# Designing an antibody against Elongin-A

The target is Elongin-A from a flowering plant (Pentapetalae), possibly a single domain of the protein. Its site combines helical surfaces with loops that expose charged side chains and backbone groups.

Target sequence: MLGRKRKAPALVDLCVNVAIRNVMFLADVGETDLNLLDRILPHCTVDQLMHVEKSTVGRDLSPVTDKLWKRFFEQQFGQTSTLKAVEKMNQGKVWFKWIQLYEAKLKVVAEKENEAVARLKQLYKKEDDRMFLYNLIYVMA

Starting antibody Fv: VH: QVQLQESGPGLVKPSETLSLTCTVSGFSNSFYQWHWVRQAPGKGLEWLGVINSSGKTAYNTPFTSRLTISVDTSKNQFSLKLSSVTAADTAVYYCARTDYSYFKHWGQGTLVTVSS VL: EIVLTQSPDFQSVTPKEKVTITCRASQSVYSSLHWYQQKPDQSPKLLIKHASELQSGIPSRFSGSGSGTDFTLTINSLEAEDAATYYCQQTLNTPYTFGQGTKLEIK

Co-folded model of the target and the binder:
């Protein structure tokens, strides 16, 4: 059999792989090097990344997470909304992190859905199909 | 509108515990982190520590043995206790809140004098 | 701990001049550096967040630049009301640290 040079994985690579496999248990990542977090945190779901952000005390994770929140914003609200947000920030010369935009957009969407449900309740108060439409819209929310 | 207000004794004897409370008069959510910052007369700003909504803290290194920060989320309050004070602890104490790392919201500050 | 060093410590300035204040970090803070203005007997006021992002309600004569270790706050055409002490702050890691401050006075 041929002798050949073989490198074992670096210990840090093994630790990163373990962290990726266990990303659902991440909470406060306060002492972990940002370069390592840049390899680990992309594997989070929206809810898991939100949990990391809320659980980490005193540290600015945005150098590694802001691009991930932009991706989540685009996935949830579409490319058109994403491009509009970029355009408005550039025109207004006022910038926000994508986690801020994500939360603000969720709140606006939730408020519009509640308002739409209220209008449909009022519009169909006198009609036979009111409860069916209400349940359909509310459940789909 | 978010407002923060410090309260507590303005005079503390040496070797005793300095105790302050910060009351938030706006809404709160789980993202916010609460900080204490102080400023000795004529000096710069010194960060003391932070607490999040789950009660997890981080303290500036010189204060790790003397400082306790606690939170009561049901009352929108957080507190500072600094034990074994000396004249060097005389300062204006500010509470502040971070949403996403920077300090947009500050209290008005309260002067605490350590004197016999 | 990340040390922030401001320059200058003090500057006396004529209105309408351009003012530049620098902040140097002992290690990279990426863009997690913020600028505050503090007037006598007042709380600090956020001017610039994340190195270059102007805070809402702050006059456009204020701007920030830099990343990593070298940062600059610029006031284009100083106004009398800008007489204050200015602080940089990093929030990349705890402990949070402030620069020593730069006091601006009007001639």
């Amino acid at each position: 059999m041929l002798g050949r040079k073989r490198k074992a994985p670096a210990l840090v690579d093994l630790c990163v792989n373990v962290a990726i496999r266990n990303v659902m248990f991440l909470a406060d990542v306060g002492e972990t090097d940002l370069n390592l977090l840049d390899r680990i945190l992309p594997h989070c779901t929206v809810d898991q990344l939100m949990h990391v952000e809320k659980s980490t005390v005193g540290r600015d994770l945005s150098p590694v997470t802001d691009k991930l929140w932009k991706r989540f914003f685009e996935q949830q609200f579409g490319q058109t909304s994403t491009l509009k947000a970029v355009e408005k920030m550039n025109q207004g010369k006022v910038w926000f992190k994508w986690i801020q935009l994500y939360e603000a957009k969720l709140k606006v969407v939730a408020e519009k859905e509640n308002e739409a449900v209220a209008r449909l309740k009022q519009l169909y108060k006198k009609e036979d199909d009111r409860m069916f439409l209400y349940n359909l819209i509310y459940v789909m929310a | 509108q978010v407002q923060l207000q410090e309260s507590g004794p303005g005079l503390v004897k040496p070797s005793e515990t300095l105790s302050l409370t910060c009351t938030v008069s706006g809404f709160s959510n789980s993202f916010y982190q609460w900080h204490w910052v102080r400023q000795a007369p004529g000096k710069g700003l010194e960060w003391l520590g932070v607490i999040n909504s789950s009660g997890k803290t981080a303290y500036n290194t010189p204060f790790t043995s003397r400082l306790t920060i606690s939170v009561d989320t049901s009352k929108n309050q957080f507190s500072l206790k600094l034990s074994s004070v000396t004249a060097a602890d005389t300062a204006v104490y500010y509470c502040a809140r971070t949403d996403y790392s920077y300090f947009k919201h500050w209290g008005q500050g309260t002067l605490v004098t350590v004197s016999s | 701990e990340i040390v922030l060093t401001q320059s200058p410590d003090f500057q006396s300035v004529t209105p309408k001049e351009k003012v530049t204040i620098t902040c140097r970090a002992s290690q990279s803070v990426y863009s997690s550096l913020h600028w505050y203005q503090q007037k006598p007997d007042q709380s600090p006021k956020l001017l610039i967040k994340h190195a270059s992002e102007l805070q809402s309600g702050i006059p456009s004569r204020f701007s920030g630049s830099g990343s990593g270790t070298d940062f600059t706050l610029t006031i284009n055409s100083l106004e009398a009301e800008d007489a204050a002490t200015y602080y940089c702050q990093q929030t990349l890691n705890t402990p949070y640290t402030f620069g020593q401050g730069t006091k601006l006075e009007i001639k």

Every structure and outcome here is computed, and no binding has been measured. Numbering is sequential along each chain. Antibody residues are marked heavy or light, and all others belong to the target. Each mutant is built on and compared with the baseline, the best design so far.

## 1. Heavy 100 and light 91

What follows from serine in place of heavy Tyr100 and arginine in place of light Thr91?

The pair is predicted to be strongly deleterious and is dropped. In the baseline, heavy Tyr100 in CDR-H3 rests against Ile99 and Gln100 and hydrogen-bonds to Glu103, while light Thr91 in CDR-L3 pairs its backbone with that of Asp60. The mutant cannot be placed reliably, so the cause is unresolved.

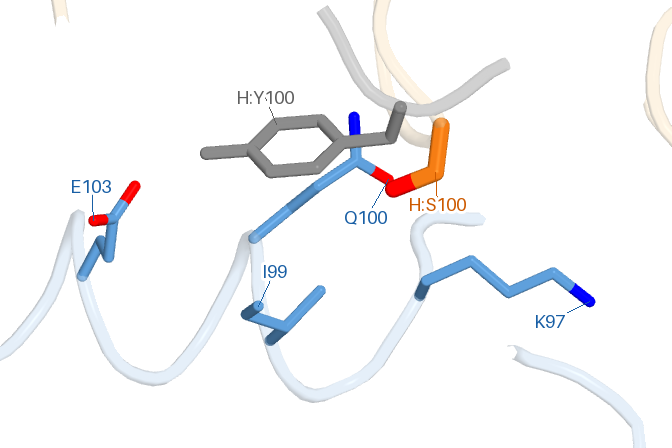
Serine (new, orange) in place of heavy Tyr100 (old, gray) is overlaid on the baseline pose beside target Ile99, Gln100 and Glu103 (blue). The close-ups each come from a single predicted structure, whose polar contacts are dashed; only those that persist from model to model count as bonds in the text.

## 2. Light 92 and 93

How does CDR-L3 respond to tyrosines in place of light Leu92 and light Asn93?

The result is computed to be highly unfavorable, and the baseline stands. The tyrosines reach Glu31, Asp33 and Arg59, but light position 92 loses its packing with Leu34 and its backbone bond to Asp60. The antibody shifts, perhaps to accommodate the larger rings.

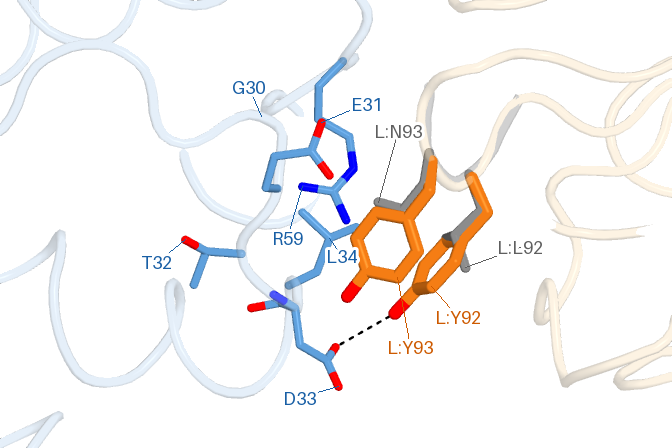
Tyrosines in place of light Leu92 and light Asn93 appear near target Asp33, Leu34 and Arg59, with the old binder overlaid on the new pose.

## 3. Light 32 and 96

What about arginine in place of light Ser32 and aspartate in place of light Tyr96?

This mutant, predicted to be strongly deleterious, is discarded. The CDR-L1 arginine forms a salt bridge with Asp60, but the short CDR-L3 aspartate loses the tyrosine's packing and hydrogen bond at Gly58. Light Lys49 also releases Trp95, and these losses may outweigh the new charge pair.

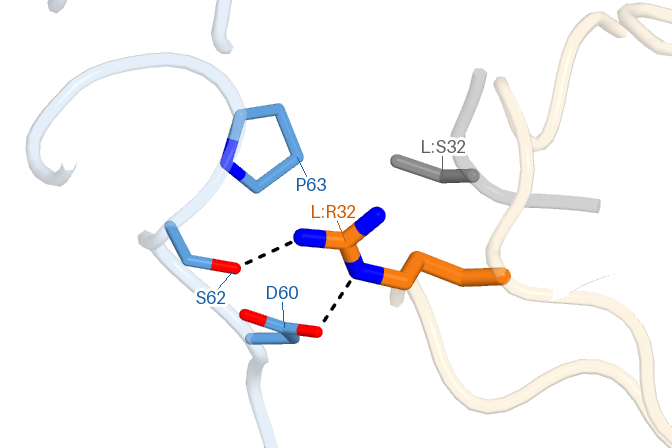
Arginine in place of light Ser32 is shown with target Asp60, Ser62 and Pro63.

## 4. Heavy 52, light 91 and 94

What comes of tyrosine in place of heavy Asn52, valine in place of light Thr91 and isoleucine in place of light Thr94?

Together they are computed to be highly unfavorable, and none is kept. The original residues line one target stretch: heavy Asn52 in CDR-H2 grazes Val57, light Thr94 touches Gly58, and light Thr91 bonds to Asp60. Added bulk or lost polarity might disturb this fit, but no dependable pose emerges to show it.

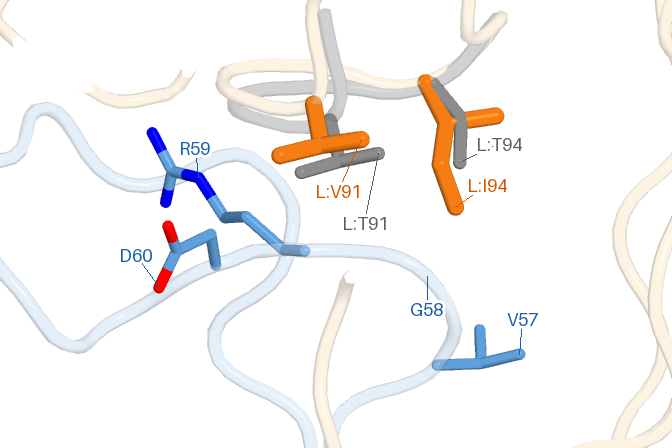
Isoleucine in place of light Thr94 and valine in place of light Thr91 are overlaid on the baseline pose along target Val57 to Asp60.

## 5. Light 31 and 93

How do aspartate in place of light Ser31 and tyrosine in place of light Asn93 fare?

They are predicted to be beneficial and enter the baseline. The serine in CDR-L1 has no consistent partner, whereas aspartate brushes Pro63 and the oppositely charged Lys97. The tyrosine keeps a hydrogen bond to Arg59 and adds packing, while the light Leu92 backbone also gains a bond to Arg59. Either mutation could be responsible.

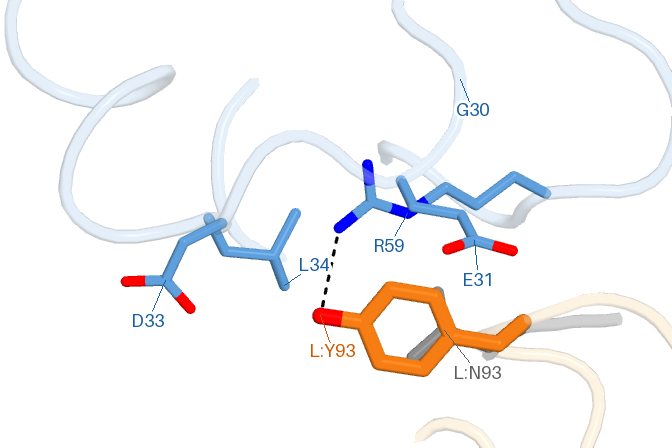
Tyrosine in place of light Asn93 is shown with target Glu31, Asp33 and Arg59.

## 6. Heavy 31, light 54 and 93

What happens with leucine in place of heavy Phe31, valine in place of light Leu54 and asparagine back in place of light Tyr93?

This combination is computed to be favorable and becomes the baseline. The CDR-H1 leucine keeps the ring's contacts with Lys54, Ile99 and Glu103, trading Met50 for Glu53. Heavy Tyr100 gains Ser62, possibly reflecting a closer fit. The CDR-L2 valine only skims Lys93, and the asparagine still bonds to Arg59.

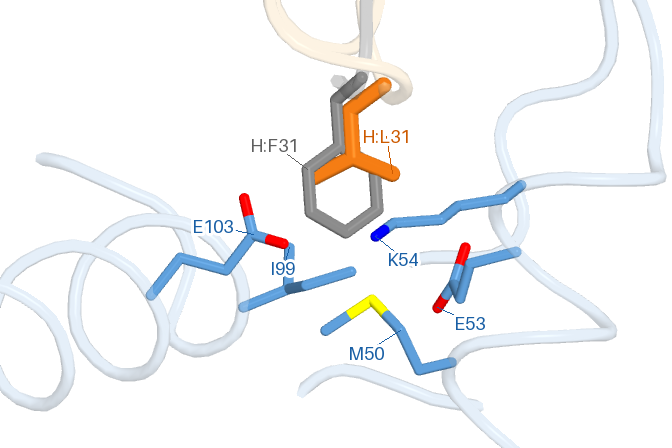
Leucine in place of heavy Phe31 is shown among target Met50, Glu53, Lys54, Ile99 and Glu103.

## 7. Heavy 102, light 91 and 92

What results from phenylalanine in place of heavy Tyr102, isoleucine in place of light Thr91 and aspartate in place of light Leu92?

The set is predicted to be strongly deleterious and is dropped. No trustworthy pose is found. The mutations remove the CDR-H3 hydroxyl available to Gln100 and alter both residues that pair with the Asp60 backbone. An acid may also be unwelcome beside nonpolar Leu34.

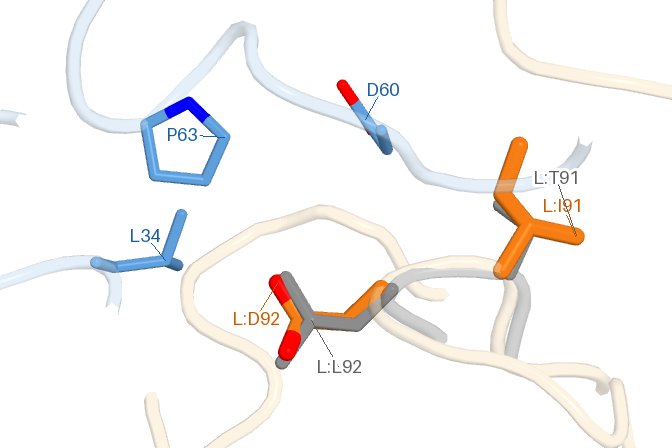
Aspartate in place of light Leu92 and isoleucine in place of light Thr91 are overlaid on the baseline pose near target Leu34, Asp60 and Pro63.

## 8. Heavy 31 and light 92

What if phenylalanine returns in place of heavy Leu31, with glutamate in place of light Leu92?

The effect is computed to be highly unfavorable, so both leucines stay. The mutant has no well-defined placement. Because earlier baselines accommodate this phenylalanine, suspicion falls on the glutamate, which brings charge to the Leu34 contact.

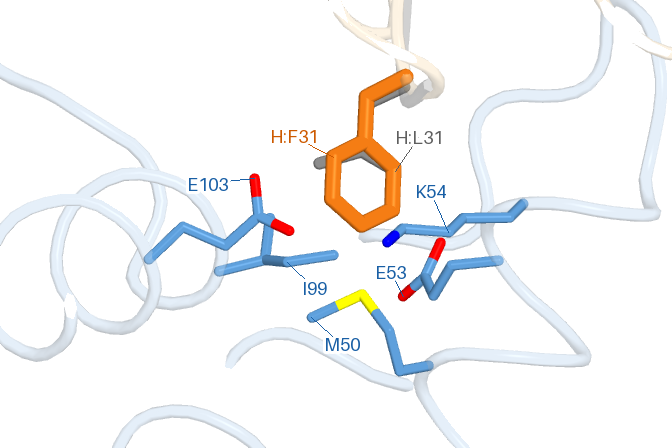
Phenylalanine in place of heavy Leu31 is overlaid on the baseline pose near target Met50, Lys54 and Ile99.

## 9. Light 30 and 49

What is the effect of histidine in place of light Tyr30 and valine in place of light Lys49?

It is predicted to be deleterious, and neither is retained. In CDR-L1, the smaller ring keeps Pro63 but loses Leu34. In the framework, valine's side chain cannot reproduce lysine's hydrogen bond to the Trp95 backbone. Both losses may matter.

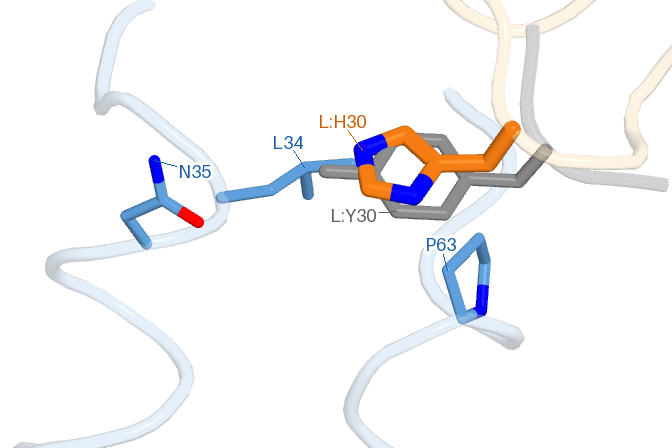
Histidine in place of light Tyr30 is shown with target Leu34, Asn35 and Pro63.

## 10. Heavy 100 and light 96

How does the design take arginine in place of heavy Tyr100 and histidine in place of light Tyr96?

The pair is predicted to be about neutral, leaving the baseline unchanged. Histidine preserves the bond to the Gly58 backbone. Arginine keeps Ile99 but gives up Glu53, Ser62, Lys97 and Gln100. New contacts may compensate: heavy Leu31 reaches Met50, and light Glu53 forms a salt bridge with Lys97.

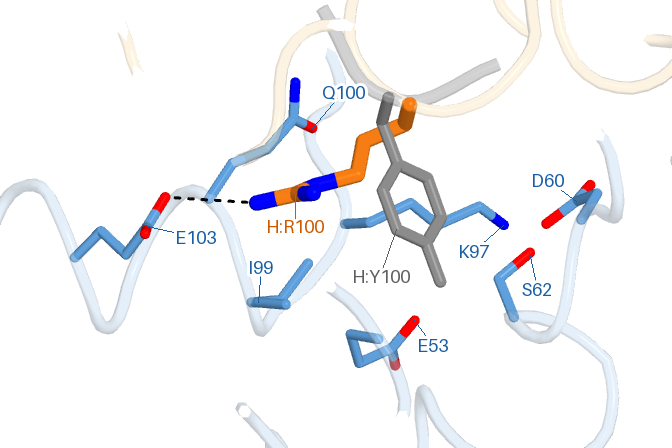
Arginine in place of heavy Tyr100 is shown with target Glu53, Ser62, Ile99 and Gln100.

## 11. Heavy 56 and 100

What do isoleucines in place of heavy Lys56 and heavy Tyr100 do?

They are computed to be highly unfavorable and are discarded. The CDR-H2 isoleucine still touches Val57 but loses the salt bridge to Asp28, while the CDR-H3 isoleucine retains only Gln100. Mutant 10 tolerates similar losses in CDR-H3, which suggests, without proving, that the salt bridge matters.

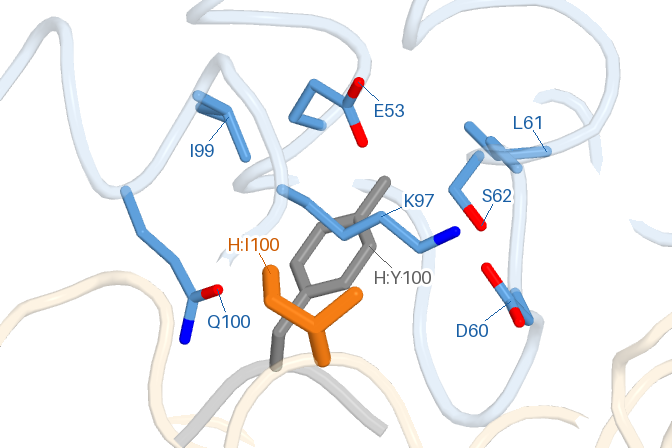
Isoleucine in place of heavy Tyr100 is shown with target Glu53, Lys97, Ile99 and Gln100.

## 12. Heavy 33 and light 92

What about aspartate in place of heavy Gln33 and isoleucine in place of light Leu92?

A strongly deleterious effect is predicted, and the baseline holds. Glutamine in CDR-H1 bonds to the Thr56 and Gly58 backbones, whereas the shorter aspartate scarcely reaches Gly58. Isoleucine keeps Leu34 but loses the backbone bond to Asp60. Both chains thus appear to loosen their hold on the same loop.

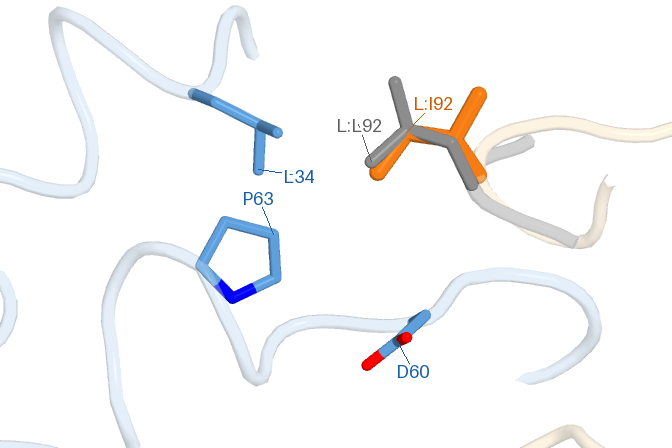
Isoleucine in place of light Leu92 is shown with target Leu34, Asp60 and Pro63.

## 13. Heavy 58 and light 94

What follows from lysine in place of heavy Ala58 and serine in place of light Thr94?

The mutant is predicted to be beneficial, and both mutations carry forward. Where alanine in CDR-H2 merely grazes Val57, the long, positive lysine forms a salt bridge with Glu31. Serine exchanges threonine's packing against Gly58 for hydrogen bonding to its backbone, and light Tyr96 moves its bond to the Arg59 backbone. The contributions cannot be separated.

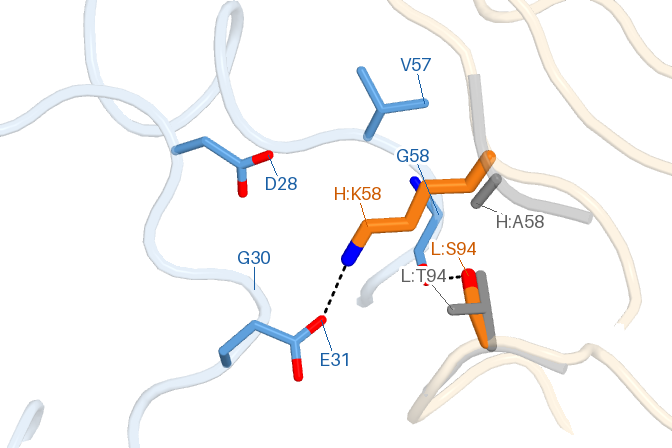
Serine in place of light Thr94 and lysine in place of heavy Ala58 are shown with target Glu31, Val57 and Gly58.

## 14. Heavy 31 and 58

How do tyrosine in place of heavy Leu31 and alanine in place of heavy Lys58 fare?

They are computed to be unfavorable and are not adopted. Alanine gives up the Glu31 salt bridge. Tyrosine keeps Lys54 but loses leucine's packing with Ile99 and Glu103, suggesting a poorer fit against the helices.

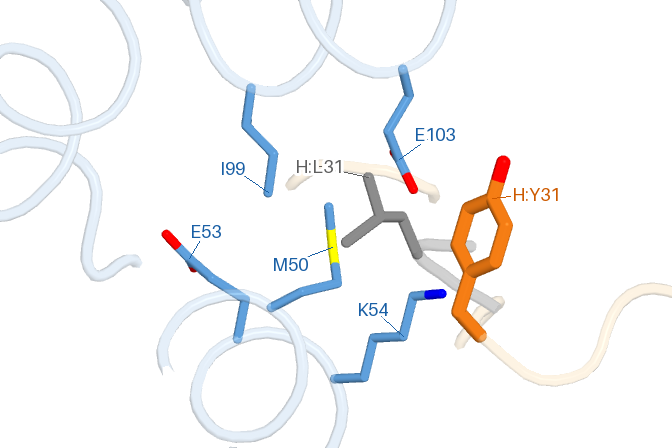
Tyrosine in place of heavy Leu31 is shown with target Lys54, Ile99 and Glu103.

## 15. Heavy 100 and light 92

What happens with arginine in place of heavy Tyr100 and glutamate in place of light Leu92?

This pairing is predicted to be deleterious and is dropped. Arginine again touches only Ile99. Glutamate keeps Leu34 and gains a salt bridge to Arg59, but loses the backbone bond to Asp60, while light Asn93 loses its bond to Arg59. Given mutant 10, glutamate is the likelier cause, although the baselines differ.

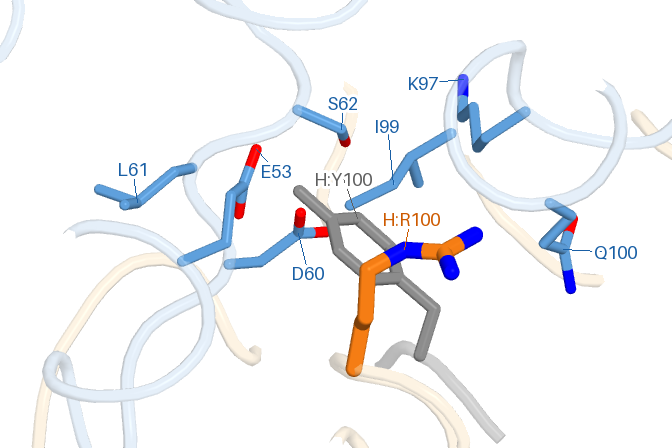
Arginine in place of heavy Tyr100 is shown near target Glu53, Ser62, Lys97 and Ile99.

## What the predictions favor

Mutant 13 is the best design overall, computed to be far more favorable than the start. Its retained mutations give heavy Leu31, heavy Lys58, light Asp31, light Val54 and light Ser94.

Final sequence: VH: QVQLQESGPGLVKPSETLSLTCTVSGFSNSLYQWHWVRQAPGKGLEWLGVINSSGKTKYNTPFTSRLTISVDTSKNQFSLKLSSVTAADTAVYYCARTDYSYFKHWGQGTLVTVSS VL: EIVLTQSPDFQSVTPKEKVTITCRASQSVYDSLHWYQQKPDQSPKLLIKHASEVQSGIPSRFSGSGSGTDFTLTINSLEAEDAATYYCQQTLNSPYTFGQGTKLEIK

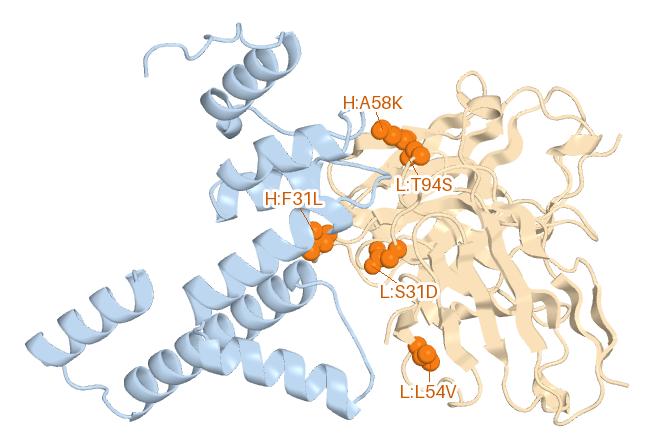
The whole final complex shows the target in pale blue and the binder in pale orange, with side chains that differ from the start as orange spheres.

Since mutations always come in groups, individual preferences are inferences. The predictions chiefly favor hydrogen bonding along the target loop from Thr56 to Asp60. Heavy Gln33, light Thr91, light Leu92, light Ser94 and light Tyr96 engage its backbone, while polar light Ser32 and light His50 meet Asp60.

Around this core, they favor complementary charges: heavy Lys56 with Asp28, heavy Lys58 with Glu31, and light Asp31 with Lys97, despite nearby Asp60. They also favor leucine at heavy 31 against the helices, and light Leu92 and aromatic light Tyr30 against Leu34. Tyrosine at heavy 100 makes broad contact, though arginine is tolerated in one pairing.

The predictions argue against bulkier residues at light 91, replacing light Leu92, short acids at heavy 33 or light 96, and gaining a salt bridge at the cost of hydrogen bonds to the loop's backbone.